The surface this binder covers is a stretch of helices and connecting loops on a CARD domain-containing protein from Aldrovandia affinis. Like many protein surfaces it is chemically mixed, with acidic, basic and nonpolar side chains lying close together. The binder is a nanobody of 119 residues with three binding loops, CDR1, CDR2 and CDR3.

The target sequence: MAAMGDPEEKASTHSYMVDGKHFVDQNQVQLKERVKLVKPILDRLLEKDILVPEMYDTIEVEKTSYNQMRCLLHKVIFPGSNKVKDEFCRILEEKESNLMRELRGLKYNQVSLQESAESGETPGARKLGME

The starting nanobody: QVKLQESGGGLVQPGESLTLSCAVSVRDFFFLSLGWYRQAPGKQREMVASIYNVGSIEYLDSVKGRFTVSRDNTKNTVKLQMNSLKPEDTAIYYCNARDFGFDGTTDYWGQGTQVTVSS

Computed backbone of the complex, before any changes:
Amino acid sequence: MAAMGDPEEKASTHSYMVDGKHFVDQNQVQLKERVKLVKPILDRLLEKDILVPEMYDTIEVEKTSYNQMRCLLHKVIFPGSNKVKDEFCRILEEKESNLMRELRGLKYNQVSLQESAESGETPGARKLGME
Amino acid sequence: QVKLQESGGGLVQPGESLTLSCAVSVRDFFFLSLGWYRQAPGKQREMVASIYNVGSIEYLDSVKGRFTVSRDNTKNTVKLQMNSLKPEDTAIYYCNARDFGFDGTTDYWGQGTQVTVSS
């Protein structure tokens, strides 16, 4: 079993894996509903040879951004490897940076909610210099 | 109608090579994942090689390094180059195409082509 870059790659070194499930698989509803301009993403996927021109054309003719994203996700991204999904996420970071920041930050903000609620009461008490 | 037609099977000596080809009649070939399966007499059908619609490739461990799968989206074909053939590679080889739909997957199968490696 001599697989190079294999065991630790199986455990995922990419920031897009959470609890053994890829970010794309976890957020498909948000991606379908909130990605507005799908064409710039398709352009990048074509540039990276993840789409071929026929795929691009078939997806682009869908009547709504929701249906374009639905087609892209179900026909291309979900069947793909985690490498394909990672590259898609990198393109989303580029083309939908605010959405990606929010989706990744939303989970992060929920973890820190308790800390914020505690500090509102006695900021000065925590601040040692206030004597 | 989706139709799959295999070709390229035959009788060869150990160590020789064969190329299997499968022509797929379908509108959106480029969305399909494609593969080769084989079934030896008295055995279960097994995946030999798969090539996904976005280029990811998987092989049965016993054929890695000897077999190469490829696809041509212009000609709507998938090929299996089989090198260093062994008697245990003797089987009927089936072309498979898988379409990923919104409500599930659909598999299409060819009729198969015989590969025989004499001992």

All structures and binding outcomes here were computed, and none was checked by experiment. Residues are numbered sequentially along each chain, without an antibody numbering scheme.

At the start, the binder's F30 and F31 in CDR1 lay against target M55, with F30 also touching target E54 and F31 reaching target T58, K75 and V76. In CDR2, N53 touched target M55 and hydrogen-bonded to the backbone of target K75. In CDR3, D99 formed a salt bridge with that lysine, F100 rested on target P79, and F102 on target R70 and H74. Each variant was made from the best design so far, called the parent.

The first variant combined F30R and N53L, and predicted binding went down. The nanobody could not be placed reliably, so there were no new contacts to inspect. Losing the ring against target E54 and M55 may have hurt, as may losing the amide that bonded to the target backbone, but the two effects could not be separated. The starting design remained the parent.

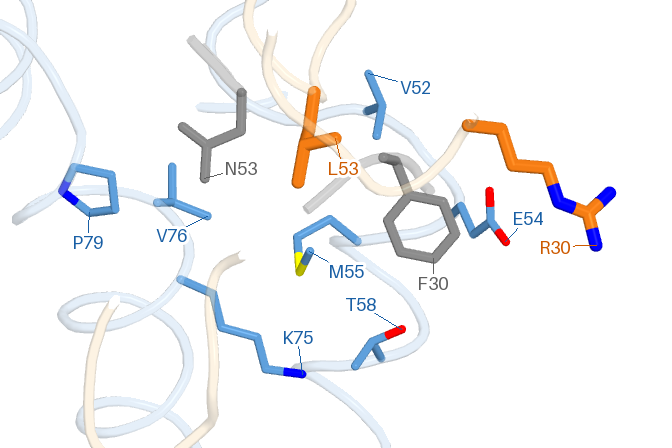
Binder mutations F30R and N53L near target E54, M55 and K75, with old side chains in gray, new ones in orange and target residues in blue. Dashes in these pictures mark polar contacts in a single prediction; some don't hold up in repeat predictions, and the text doesn't count them.

F100Y, in CDR3, was a predicted gain for binding. The tyrosine kept the ring's contact with target P79, and its backbone now made a hydrogen bond to target K75. Since that bond did not involve the added hydroxyl, the benefit may have come from a small change in how the loop sat. This variant became the parent.

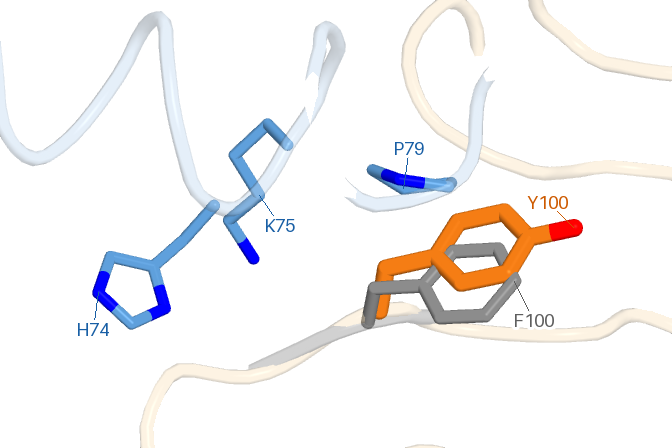
Binder mutation F100Y beside target H74, K75 and P79.

One would expect the next variant, Y52F with Y100W, to bind more tightly than its parent. In CDR2, Y52 had made no lasting contact, whereas F52 settled against target M55, V76 and P79. W100 kept the contacts of the tyrosine it replaced. The nanobody also shifted, and its N53 moved its hydrogen bond from the backbone of target K75 to that of I50. Removing a hydroxyl plausibly suited ring 52 to a nonpolar patch, though neither mutation was tested alone. Both were carried forward.

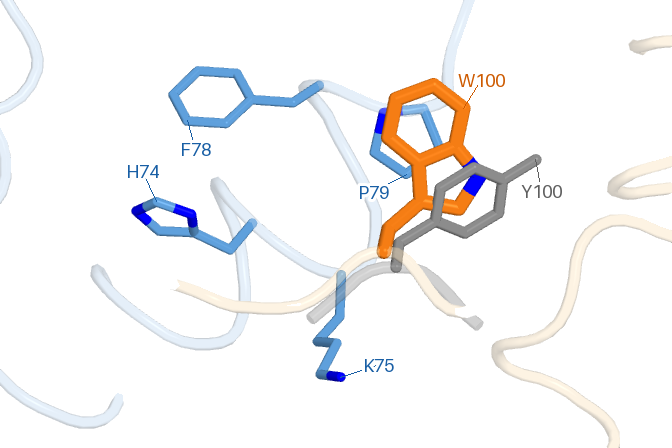
Binder mutation Y100W with target H74, K75, F78 and P79.

For F31V with F102P, the model reported severely impaired binding and found no dependable placement. In the parent, F31 had covered target M55, T58, K75 and V76, while F102 lay on target R70 and H74. Valine has much less reach than phenylalanine, and proline both removes the aromatic ring and restricts the backbone, so CDR1 and CDR3 may have lost their footing together. The pair was dropped.

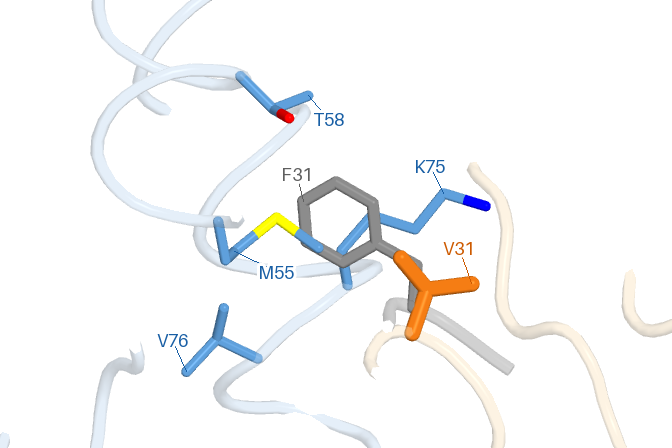
Binder mutation F31V facing target M55, T58, K75 and V76.

With F52L and V54S in place, the nanobody was predicted to bind far more loosely, and its position on the target became uncertain. Binder V54 had only grazed target D49, while F52 had sat on target M55, V76 and P79. That makes the lost ring the likelier cause, since leucine is nonpolar but lacks a broad flat face, although the serine may have contributed. Neither mutation was kept.

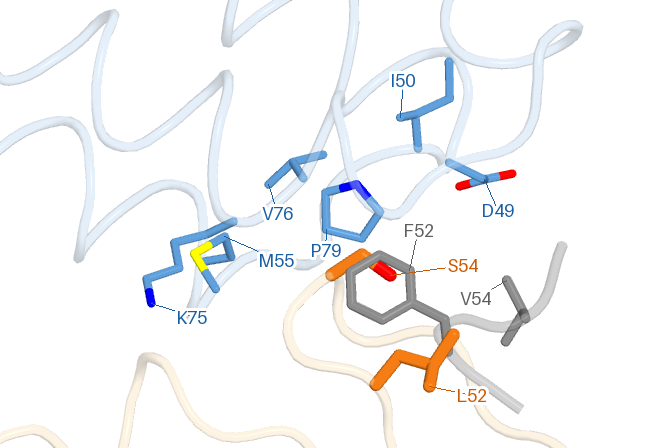
Binder mutations F52L and V54S near target D49, M55, V76 and P79.

According to the model, S56T in CDR2 moved binding neither up nor down to any clear degree. The serine had no consistent partner, whereas threonine touched target G80 and S81 and hydrogen-bonded to the S81 backbone. The added contacts brought no evident benefit, and the parent kept its serine.

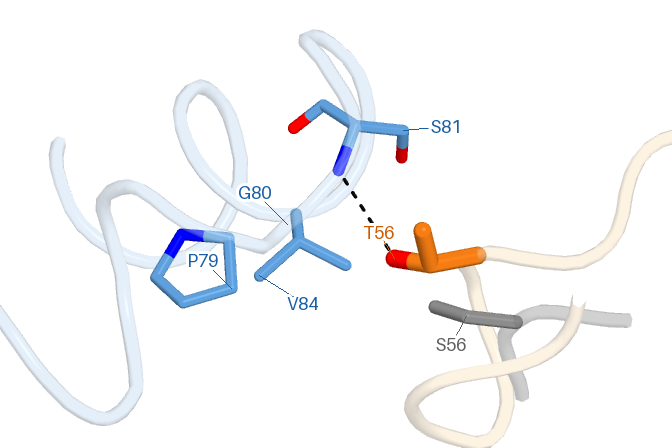
Binder mutation S56T beside target G80 and S81.

G55L together with G101D was a large predicted gain. In CDR2, where glycine had made no stable contact, L55 nestled against target I50, K83 and V84 and formed a backbone hydrogen bond to target S81. Neighbouring binder V54 now rested on target D49. In CDR3, G101 had brushed target H74 and K75, and D101 merely brushed K75. The contacts point toward the leucine, which could bury nonpolar surface that glycine left open, but the aspartate may have helped near a basic patch. Both mutations entered the parent.

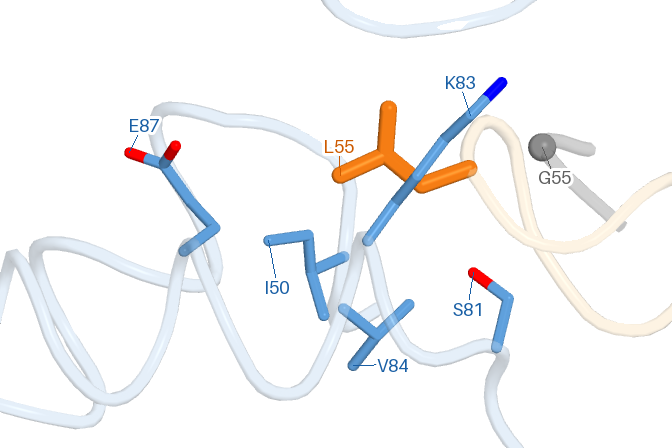
Binder mutation G55L among target I50, S81, K83 and V84.

The variant carrying F30Y and S56T would be expected to bind about as tightly as this new parent. Y30 lay on target E54 and M55 just as phenylalanine had, suggesting room for a hydroxyl. Binder S56 by now touched target G80 and bonded to the S81 backbone itself, so threonine added only some packing against S81. The parent was unchanged.

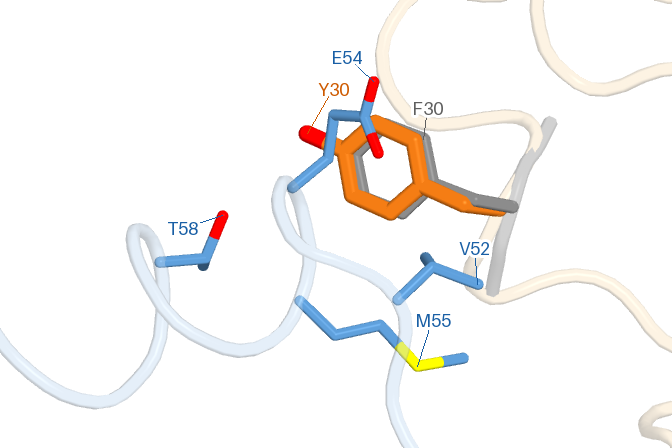
Binder mutation F30Y next to target E54, M55 and T58.

The prediction for F30R with S56Q was greatly weakened binding, and no trustworthy arrangement of the complex emerged. Arginine replaced the ring that covered target E54 and M55, and glutamine may have been too long for serine's place beside target G80 and S81. F30R had now appeared in two losing pairs, which hints that a nearby glutamate is not reason enough to trade a ring for a positive charge. The variant was set aside.

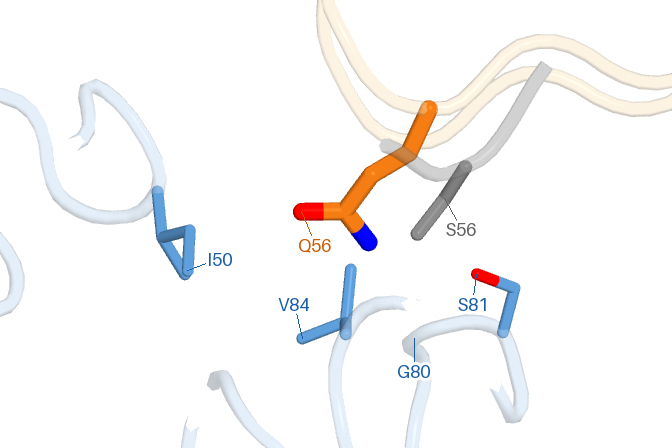
Binder mutation S56Q with target I50, G80, S81 and V84.

Once F31Y and W100V were introduced, the modelled nanobody bound much as before. Y31 kept the contacts with target M55 and K75 and hydrogen-bonded to target T58, which binder F30 now also touched. V100 still met target P79 but lacked the backbone bond to K75. Either the large ring and its bond were dispensable at position 100, or gains in CDR1 offset their loss. The parent retained F31 and W100.

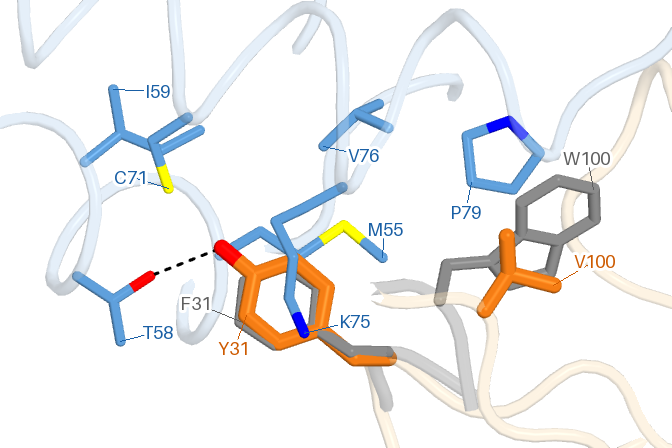
Binder mutations F31Y and W100V near target M55, T58, K75 and P79.

After S56R and F102W, computed binding fell sharply. R56 lay along target G80 and S81, but bonded to the backbone of P79 in place of S81. W102 kept target R70 and H74 while losing C71, which F102 reached in this parent. Elsewhere, binder V54 lost target D49 and binder L55 lost target K83. The bulkier residues may have disturbed the fit of CDR2. A new salt bridge from binder D101 to target K75 and a contact from binder F31 to target V76 did not compensate, and the pair was discarded.

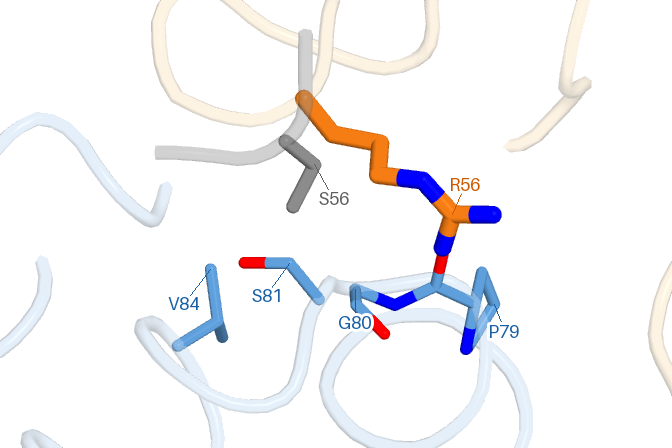
Binder mutation S56R beside target P79, G80 and S81.

L34M with L55N was a predicted loss for binding. Binder position 34, in CDR1, had no regular contact with the target in either form. N55 preserved the backbone bond to target S81 but gave up leucine's packing on target I50, K83 and V84, and binder V54 slipped off target D49. Although binder W100 picked up target F78, a polar amide seemed a poor substitute for leucine on that patch. The parent stood.

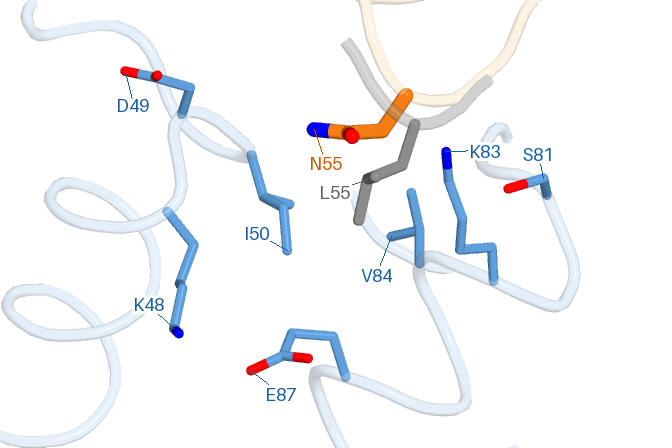
Binder mutation L55N among target I50, S81, K83 and V84.

One would expect V54R, made alone, to leave binding roughly level with the parent's. Valine's contact with target D49 was exchanged for a hydrogen bond to the backbone of target K48. That looked like an even trade at a tolerant position, and valine stayed.

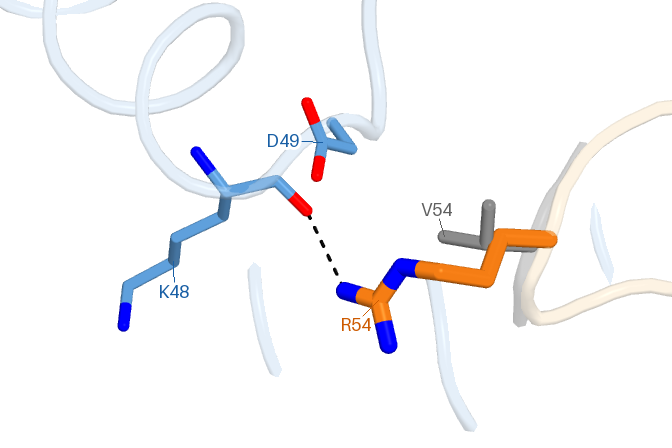
Binder mutation V54R next to target K48 and D49.

For F30H with F52N, the model returned much poorer binding and could not settle on a position for the nanobody. Both phenylalanines had touched target M55, with F30 also on target E54 and F52 on target V76 and P79. Smaller, more polar side chains probably covered this largely nonpolar area less well, though the share of each is unknown. Neither went forward.

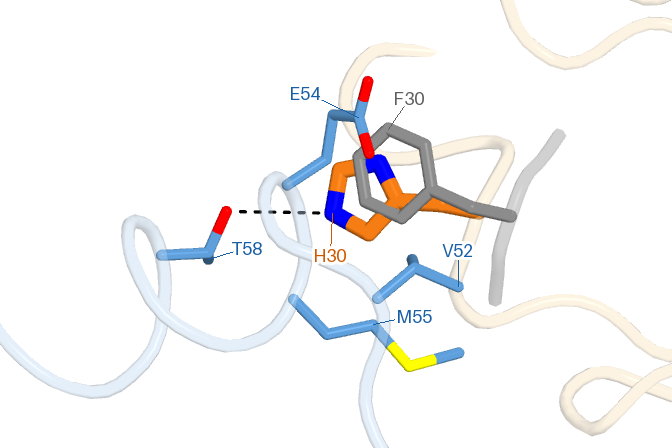
Binder mutation F30H near target E54, M55 and T58.

With D99E and F102Y in CDR3, the nanobody was predicted to bind about as before. D99, originally in a salt bridge, only skimmed target K75 in this parent, and E99 found no steady partner. Y102 held on to target R70, C71 and H74 and added K75, which also formed a salt bridge with binder D101. A ring of similar size apparently served equally well, and the parent remained.

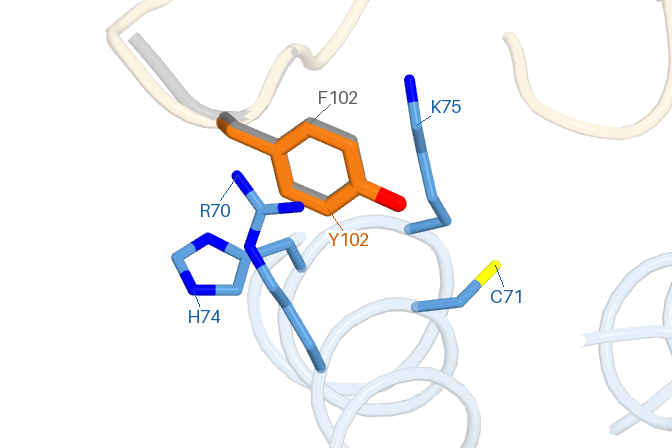
Binder mutation F102Y against target R70, C71, H74 and K75.

S56T was then tried alone on the parent containing L55, and modelled binding hardly moved. Both serine and threonine touched target G80 and bonded to the backbone of target S81, with threonine also packing against S81. Either small hydroxyl side chain seemed to fit, and serine was retained.

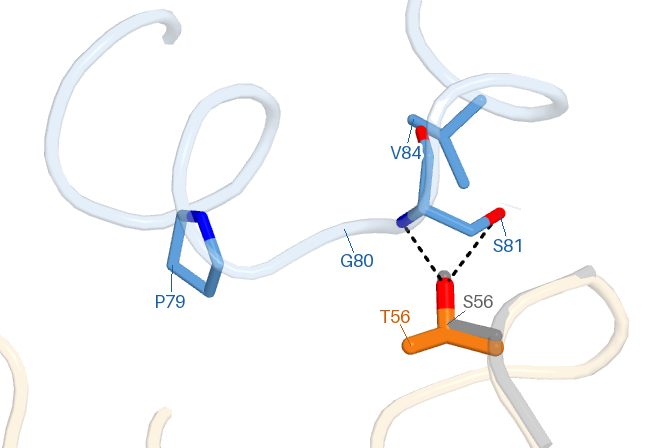
Binder mutation S56T with target P79, G80, S81 and V84.

F52W with D99L came out as a loss for predicted binding. W52 kept target M55, V76 and P79, added K75 and G80, and hydrogen-bonded to the V76 backbone. L99 lost aspartate's faint contact with target K75. Meanwhile binder F30 came away from target M55, and binder W100 gained target F78 but lost its backbone bond to K75. The larger ring may have won its contacts at its neighbours' expense, or removing the charge at 99 may have mattered. The pair was not kept.

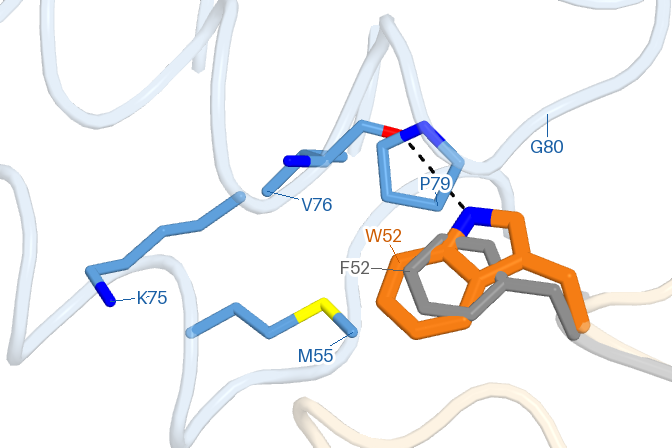
Binder mutation F52W among target M55, K75, V76, P79 and G80.

The variant with V54R and L55R would be expected to bind more weakly than the parent. R54 formed a salt bridge with target D49, where valine had simply packed. R55 kept the backbone bond to target S81 and bonded to the backbone of target K48, while binder W100 gained target F78. Leucine's packing on target I50, K83 and V84 was gone, however. Since V54R alone had been neutral, L55R was the likely cause, in keeping with the L55N variant. These mutations were dropped too.

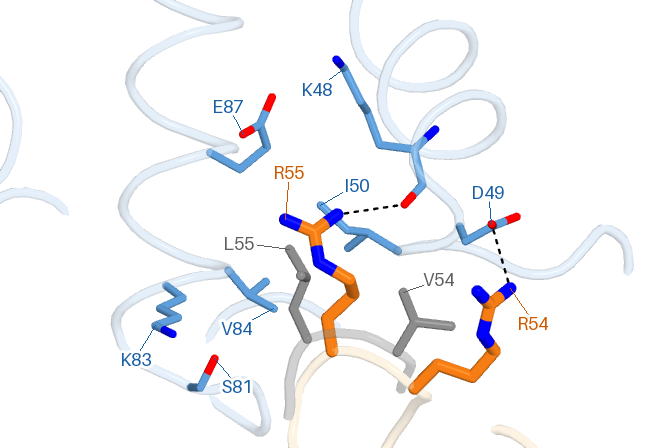
Binder mutations V54R and L55R near target K48, D49, I50, K83 and V84.

The best design overall was therefore the one reached with G55L and G101D. It differed from the start by Y52F, G55L, F100W (by way of tyrosine) and G101D. It was predicted to bind far better than the starting nanobody, and its interface was modelled with confidence.

The final sequence: QVKLQESGGGLVQPGESLTLSCAVSVRDFFFLSLGWYRQAPGKQREMVASIFNVLSIEYLDSVKGRFTVSRDNTKNTVKLQMNSLKPEDTAIYYCNARDWDFDGTTDYWGQGTQVTVSS

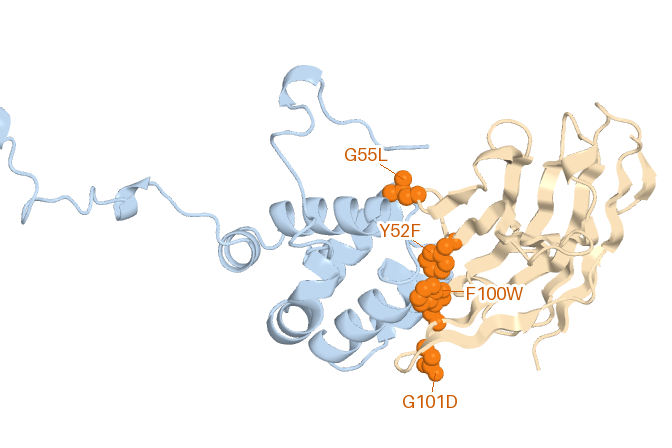
The final complex, with the target in pale blue, the binder in pale orange and the side chains that differ from the start as orange spheres.

Against this target, the predictions favor nonpolar side chains of well-matched size. Binder positions 30, 31 and 52 surrounded target M55, with 52 extending to target V76 and P79, and position 102 lay on target R70, C71 and H74. Phenylalanine suited all four, and tyrosine was tolerated in paired variants at 30, 31 and 102. At binder position 55 the predictions favor leucine against target I50, K83 and V84. At 100 they favor a side chain resting on target P79: tyrosine beat phenylalanine and the best design used tryptophan, though valine was tolerated alongside F31Y. Binder N53 and a serine or threonine at 56 supplied hydrogen bonds to the target backbone, while 54 accepted valine or arginine.

The predictions argue against replacing the rings at binder positions 30, 31, 52 and 102 with small or strongly polar residues, against polar side chains at 55 and long ones at 56, and against tryptophan at 52 or 102. These cautions all rest on paired mutations, so each is provisional. Extra hydrogen bonds and salt bridges often brought no predicted benefit, and they did not rescue a variant that had given up the nonpolar packing at position 55.